Nanobody substitutions against a bAvd-like domain-containing protein

The target was a bAvd-like domain-containing protein from the Patescibacteria group.

Target sequence: MFQASYDLLRDIHLARRTFAKTEKYSLGEALERSVLDILLHITDAGRMKHEWKVAAIDQALRELERAKILMRLAWDLQQINDRRMSLWQEAAQKIGRMLGGWRKVA

Starting nanobody, numbered sequentially along the chain: QVQLQESGGGLVQAGGSLRLSCAASGRTSGIYFMGWFRQAPGKEREFVAAIAWATGFTNYADSVKGRFTISRDNAKNTVYLQMNSLKPEDTAVYYCAANVLQDDGEFTEYWGQGTQVTVSS

Every structure and binding outcome described here was predicted by computation rather than measured.

Design 1. Relative to the starting nanobody, F33→M in CDR1 was predicted to bind far worse. The phenylalanine had rested against target M48, W52, A55, A56 and Q59, and with methionine no reliable complex emerged. A flexible chain may be a poor substitute for a rigid ring on this broad, largely nonpolar patch. The starting nanobody remained the working design.

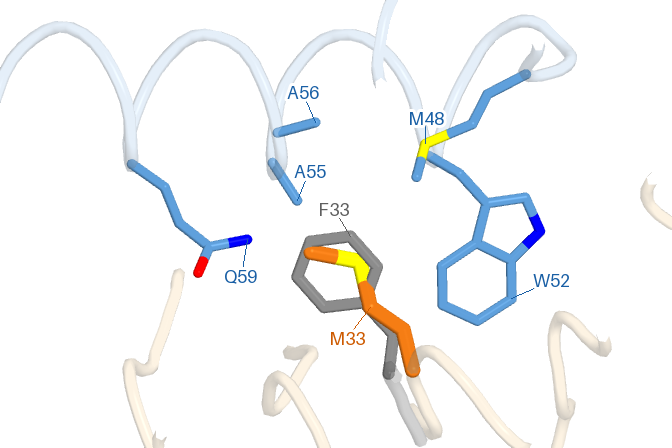
F33→M beside target M48, W52, A55, A56 and Q59, with the old side chain in gray, the new one in orange and the target residues in blue. Throughout, dashed lines are the polar contacts of just the one model drawn; the description keeps to bonds found in a majority of the models.

Design 2. E109→T in CDR3 seemed to help predicted binding greatly. The glutamate had touched target K49 and W52 and hydrogen-bonded to W52, but its negative charge lay close to target E51. Threonine gave up K49, kept the packing and hydrogen bond with W52, and formed a hydrogen bond to E51. Exchanging a repulsion for a favorable polar contact probably explained the gain, and this became the working design.

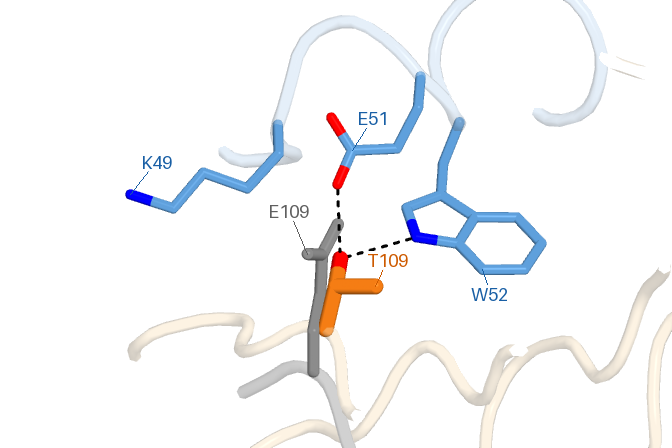
E109→T with target K49, E51 and W52.

Design 3. Consider L101→V in CDR3. Relative to the working design, predicted affinity was neither appreciably raised nor lowered. The leucine had only grazed target R47, and the shorter valine made no consistent contact, so there was apparently little to lose. L101 was kept.

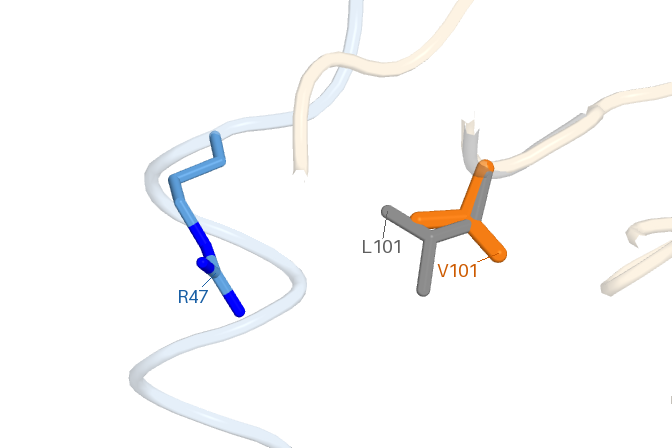
L101→V near target R47.

Design 4. Compared with the working design, T109→N was predicted to bind worse. Asparagine still hydrogen-bonded to target E51 and W52, but no longer packed against the W52 ring. This suggested that threonine's methyl group mattered alongside its hydroxyl, supplying a small nonpolar surface that an amide lacks. T109 stayed.

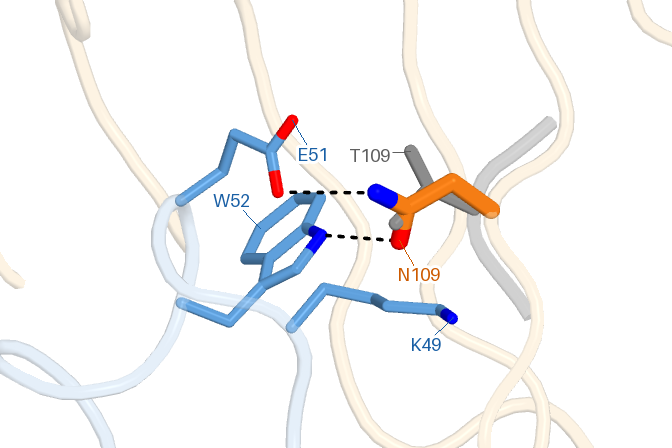
T109→N with target K49, E51 and W52.

Design 5. F107→L in CDR3 appeared to hurt modelled binding badly. The phenylalanine had lain against target D44, R47 and M48, whereas leucine reached only R47 and M48. A flat ring can cover the long side chains of arginine and methionine more fully than a branched aliphatic group, so hydrophobicity alone was probably not enough. F107 was retained.

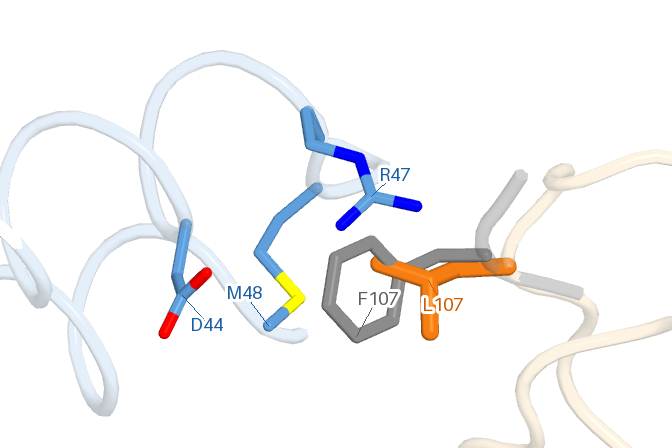
F107→L with target D44, R47 and M48.

Design 6. Consider G35→T in CDR1. Expected affinity fell far below that of the working design. The glycine had made only glancing contact with target W52, and the threonine variant could not be placed on the target with confidence. The absence of a side chain may have been what left room for the bulky tryptophan. G35 was kept.

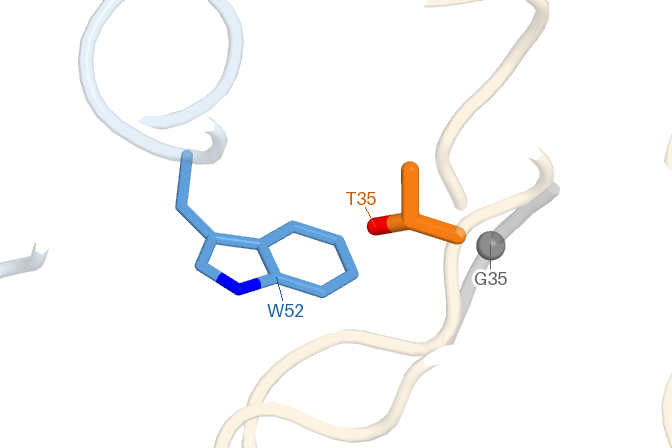
G35→T near target W52, with the variant laid onto the earlier design's pose.

Design 7. Relative to the working design, G105→D together with F107→L, both in CDR3, was predicted to bind far worse. Binder position 105 hydrogen-bonded to target R47 through its backbone, and aspartate preserved that bond without adding a salt bridge. L107 again touched target R47 and M48 but not D44. Since F107→L alone had already caused a large loss, the pair said little about the aspartate except that it offered no rescue. Neither was carried forward.

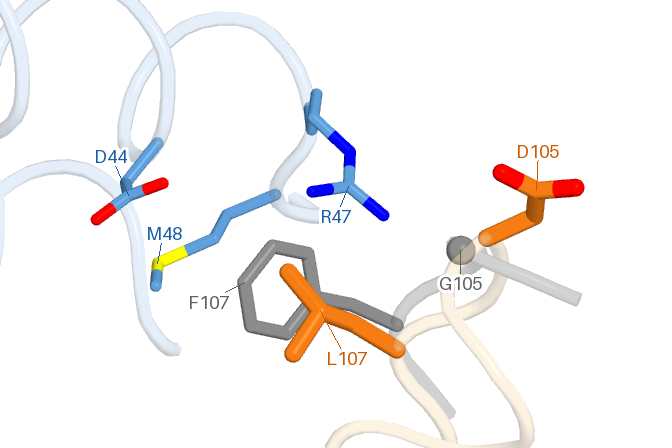
G105→D and F107→L with target D44, R47 and M48.

Design 8. F107→R seemed to damage predicted binding severely. Where the phenylalanine had packed against target D44, R47 and M48, arginine gave no dependable binding arrangement. Although it could in principle pair with D44, it would also bring a positive charge up to R47 and remove the nonpolar ring from M48, either of which could have contributed. The working design was unchanged.

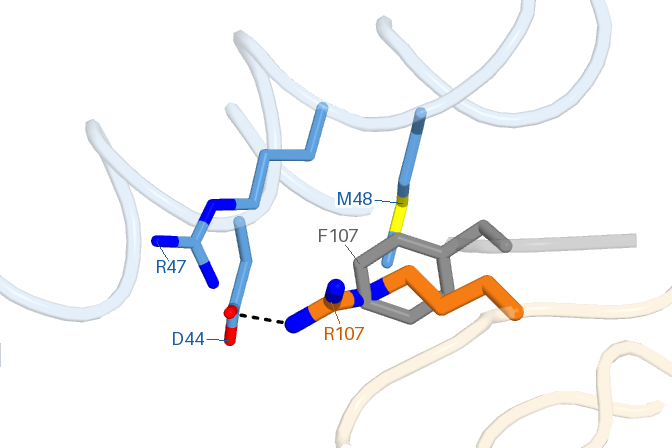
F107→R with target D44, R47 and M48.

Design 9. Consider F57→Y with N59→R, both in CDR2. Against the working design, predicted affinity was lowered. F57 had packed on target D58, Q59 and R62, and tyrosine kept only Q59 and R62. Binder N59 had touched target A55 and hydrogen-bonded to D58. Arginine formed a salt bridge with D58 and touched V54 and A55, but also came close to the positive charge of target R103.

That repulsion or the reduced ring packing may have outweighed the salt bridge. The substitutions were not tested separately, and both were dropped.

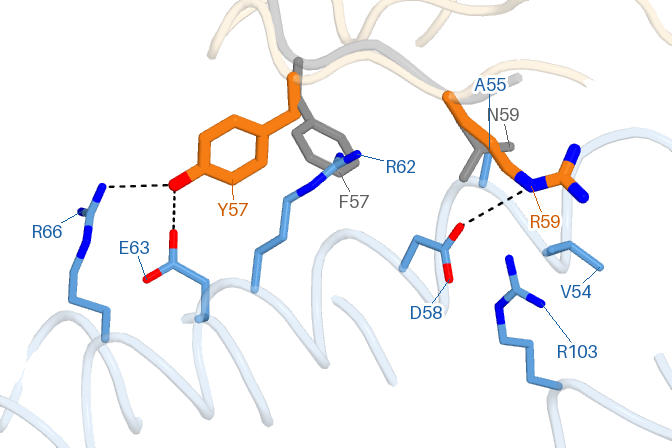
F57→Y and N59→R with target V54, A55, D58, R62, E63, R66 and R103.

Design 10. Compared with the working design, F107→H was predicted to bind far worse. Histidine kept the contact with target M48 but lost those with D44 and R47, and the hydrogen bond from binder N59 to target D58 also disappeared. Its ring was probably too small and too polar to stand in for phenylalanine, which stayed.

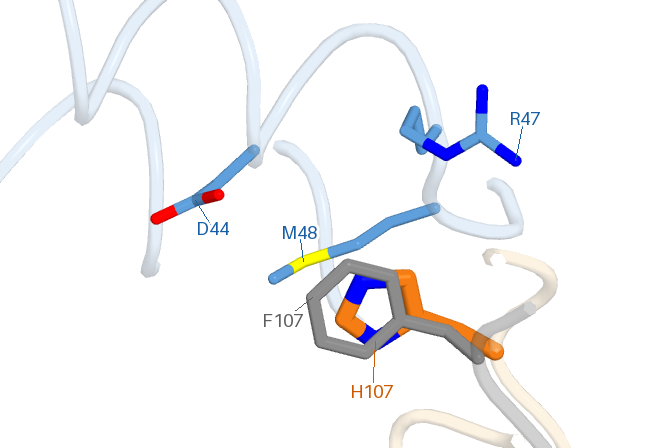
F107→H with target D44, R47 and M48.

Design 11. A54→R together with T55→G, both in CDR2, seemed to help predicted binding. Binder position 54 had no persistent contact with the target before or after, and the glycine gave up a marginal contact between T55 and target Q59. The contacts therefore did not explain the gain. A change in loop shape or overall charge was possible, but neither substitution could be credited individually. Both entered the working design.

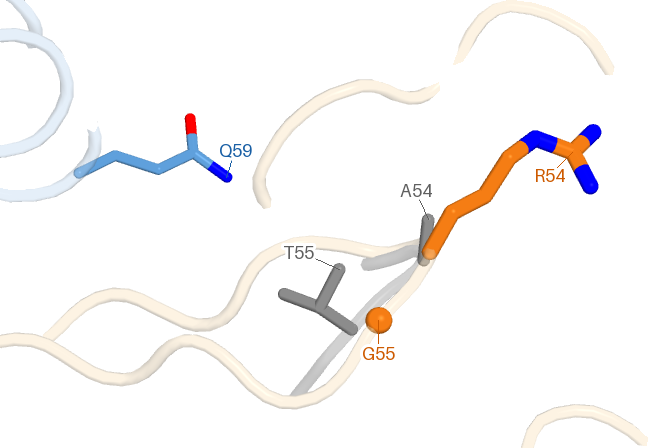
A54→R and T55→G near target Q59.

Design 12. Consider N99→V in CDR3. Relative to the working design, computed affinity was raised. The asparagine had packed only on target W52, while valine packed on both M48 and W52. A compact nonpolar side chain probably suited these hydrophobic neighbors better than an amide.

Nearby contacts shifted too: binder F107 gained target K49 and lost D44, and binder F33 lost target M48. The D44 contact was thus apparently not the essential part of F107's role. V99 joined the working design.

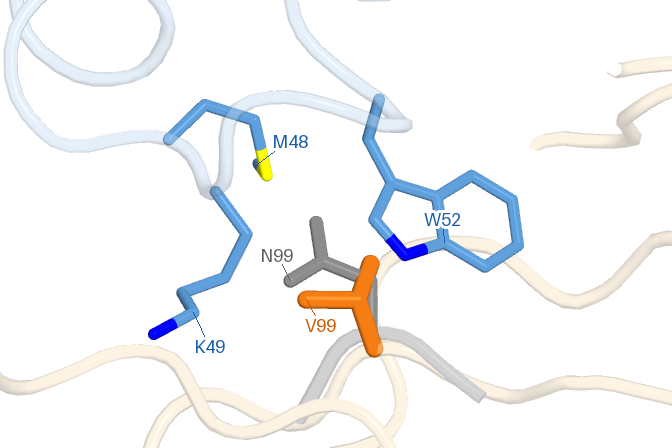
N99→V with target M48, K49 and W52.

Design 13. Relative to the working design, F33→L in CDR1 combined with G105→L in CDR3 was predicted to bind far worse. F33 had covered target W52, A55, A56 and Q59, but leucine reached only W52. Binder A50 also lost its contact with target W52, and binder F107 its contact with K49. L105 preserved the backbone hydrogen bond to target R47. The shrunken footprint pointed to position 33, although this pair alone could not establish that. Neither substitution was kept.

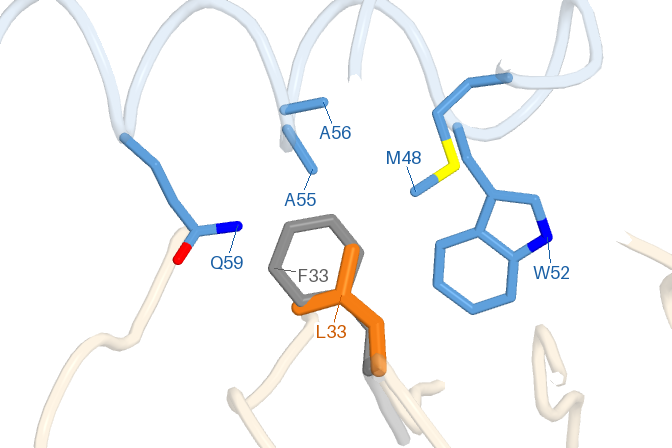
F33→L with target M48, W52, A55, A56 and Q59.

Design 14. F33→W appeared to hurt modelled binding, though less than the other substitutions tried at this position. Tryptophan touched target W52, A55, A56 and Q59, as phenylalanine had, but the neighboring binder Y32 lost a hydrogen bond to Q59. An aromatic ring seemed to preserve the packing, while the extra bulk may have nudged the loop out of place. F33 stayed.

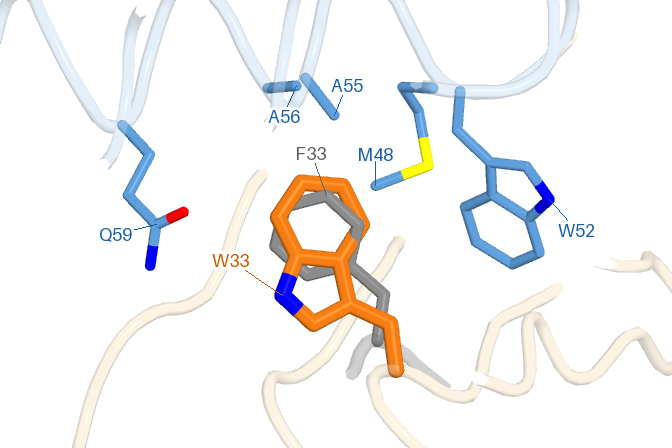
F33→W with target M48, W52, A55, A56 and Q59.

Design 15. Consider F57→H in CDR2 with V99→P in CDR3. Predicted affinity dropped far below that of the working design. F57 had stretched across target A55, D58, Q59 and R62, whereas histidine contacted only R62, to which it also hydrogen-bonded. Proline kept valine's contacts with target M48 and W52, but binder W111 lost its packing on target E51.

Reduced coverage at position 57 or proline's constraint on the backbone could each have been responsible. Both substitutions were discarded.

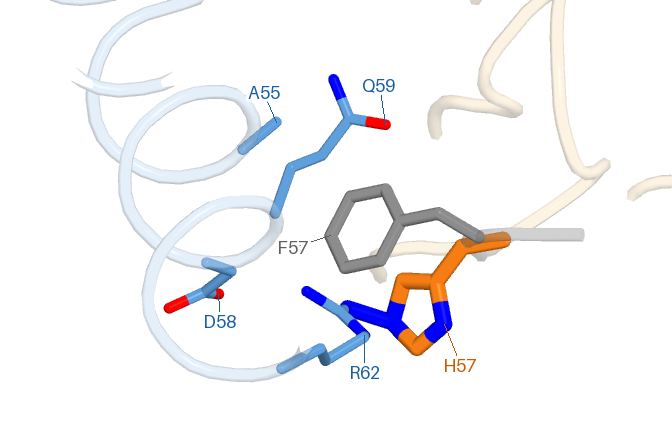
F57→H with target A55, D58, Q59 and R62.

Design 16. Compared with the working design, F107→Y was predicted to bind about the same. Tyrosine packed against target R47, M48 and K49, just as phenylalanine did. Set beside the leucine, arginine and histidine results, this suggested that the site needed a six-membered aromatic ring and had room for a hydroxyl on it. With no clear gain, F107 was kept.

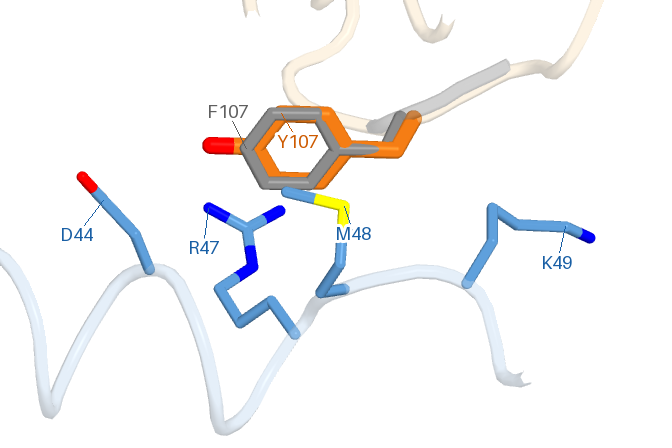
F107→Y with target D44, R47, M48 and K49.

Design 17. N59→D seemed not to matter for predicted binding. The asparagine had touched target A55 and hydrogen-bonded to D58. Aspartate lost these interactions and instead lay against D58, negative charge beside negative charge, while binder T109 gained packing on target E51. The contacts did not readily explain why this cost so little, but the hydrogen bond to D58 appeared dispensable. N59 was retained.

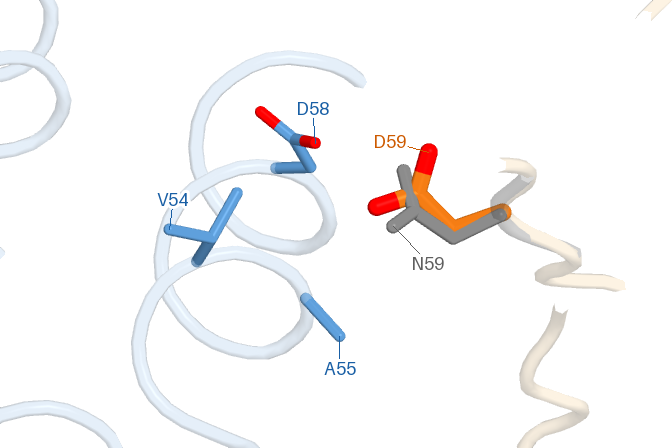
N59→D with target V54, A55 and D58.

Design 18. Consider G35→S. Relative to the working design, expected affinity was greatly lowered. As with threonine, replacing the glycine that brushed target W52 left no trustworthy model of the complex. That even serine was poorly tolerated suggested very little room beside the tryptophan, although a need for glycine in the nanobody's own fold could not be excluded. G35 stayed.

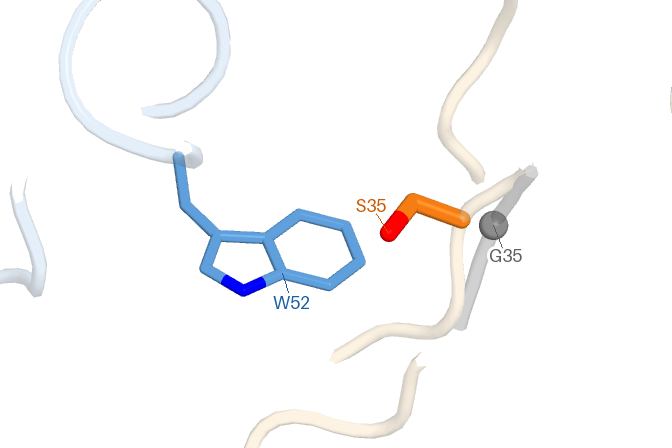
G35→S near target W52, with the variant laid onto the earlier design's pose.

Design 19. Relative to the working design, G105→L on its own was predicted to bind about the same. The hydrogen bond to target R47 persisted, as expected for one made by the backbone, and binder F107 regained contact with target D44. This indicated that F33→L had caused the large loss in design 13. G105 was kept.

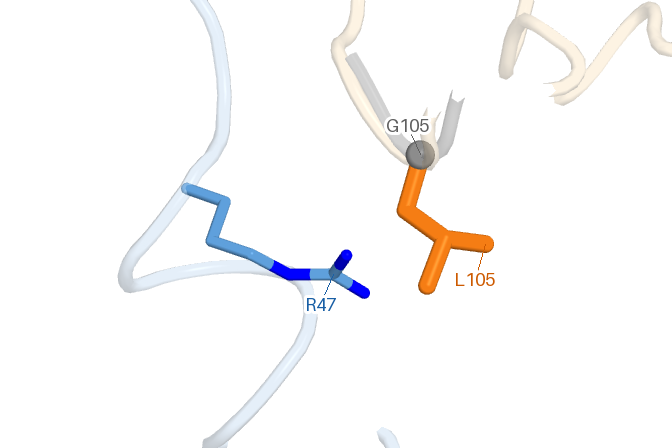
G105→L with target R47.

The best design overall was design 12, which carried A54→R, T55→G, N99→V and E109→T. It was predicted to bind far better than the starting nanobody, and its interface was modelled with confidence.

Final sequence: QVQLQESGGGLVQAGGSLRLSCAASGRTSGIYFMGWFRQAPGKEREFVAAIAWRGGFTNYADSVKGRFTISRDNAKNTVYLQMNSLKPEDTAVYYCAAVVLQDDGEFTTYWGQGTQVTVSS

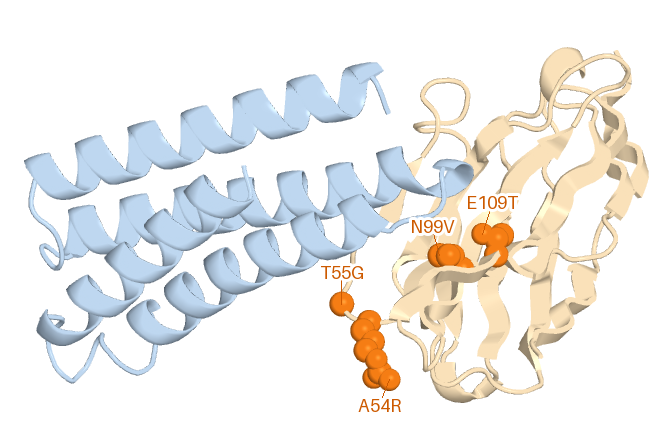
The whole final complex, with the target in pale blue, the binder in pale orange and the side chains that differ from the start as orange spheres.

The predictions favored a binder that enclosed target W52 and covered the nonpolar surface around M48, A55 and A56. Binder F33, F37, A50, A97, V99 and T109 all packed on W52. Phenylalanine was the best residue tried at binder position 33, with tryptophan worse and methionine and leucine far worse. Position 35 favored glycine, and position 99 favored nonpolar valine over asparagine. Position 109 favored threonine, which was uncharged beside target E51 and could both hydrogen-bond and pack on W52.

Against target R47, M48 and K49, the predictions favored phenylalanine or tyrosine at binder position 107. Binder F57 covered target A55, D58, Q59 and R62 and appeared worth keeping, although it was only ever changed alongside another residue. Binder Y32 hydrogen-bonded to target D44 and Q59 but was never varied. R54 and G55 were favored as a pair, for reasons the contacts did not reveal, while binder positions 59, 101 and 105 each tolerated a substitution without gain.

The predictions argued against adding a side chain at binder position 35, placing leucine, histidine or arginine at 107, replacing the ring at 33, or restoring glutamate at 109. The pairs that added a salt bridge or hydrogen bond while reducing the packing at position 57 were also disfavored.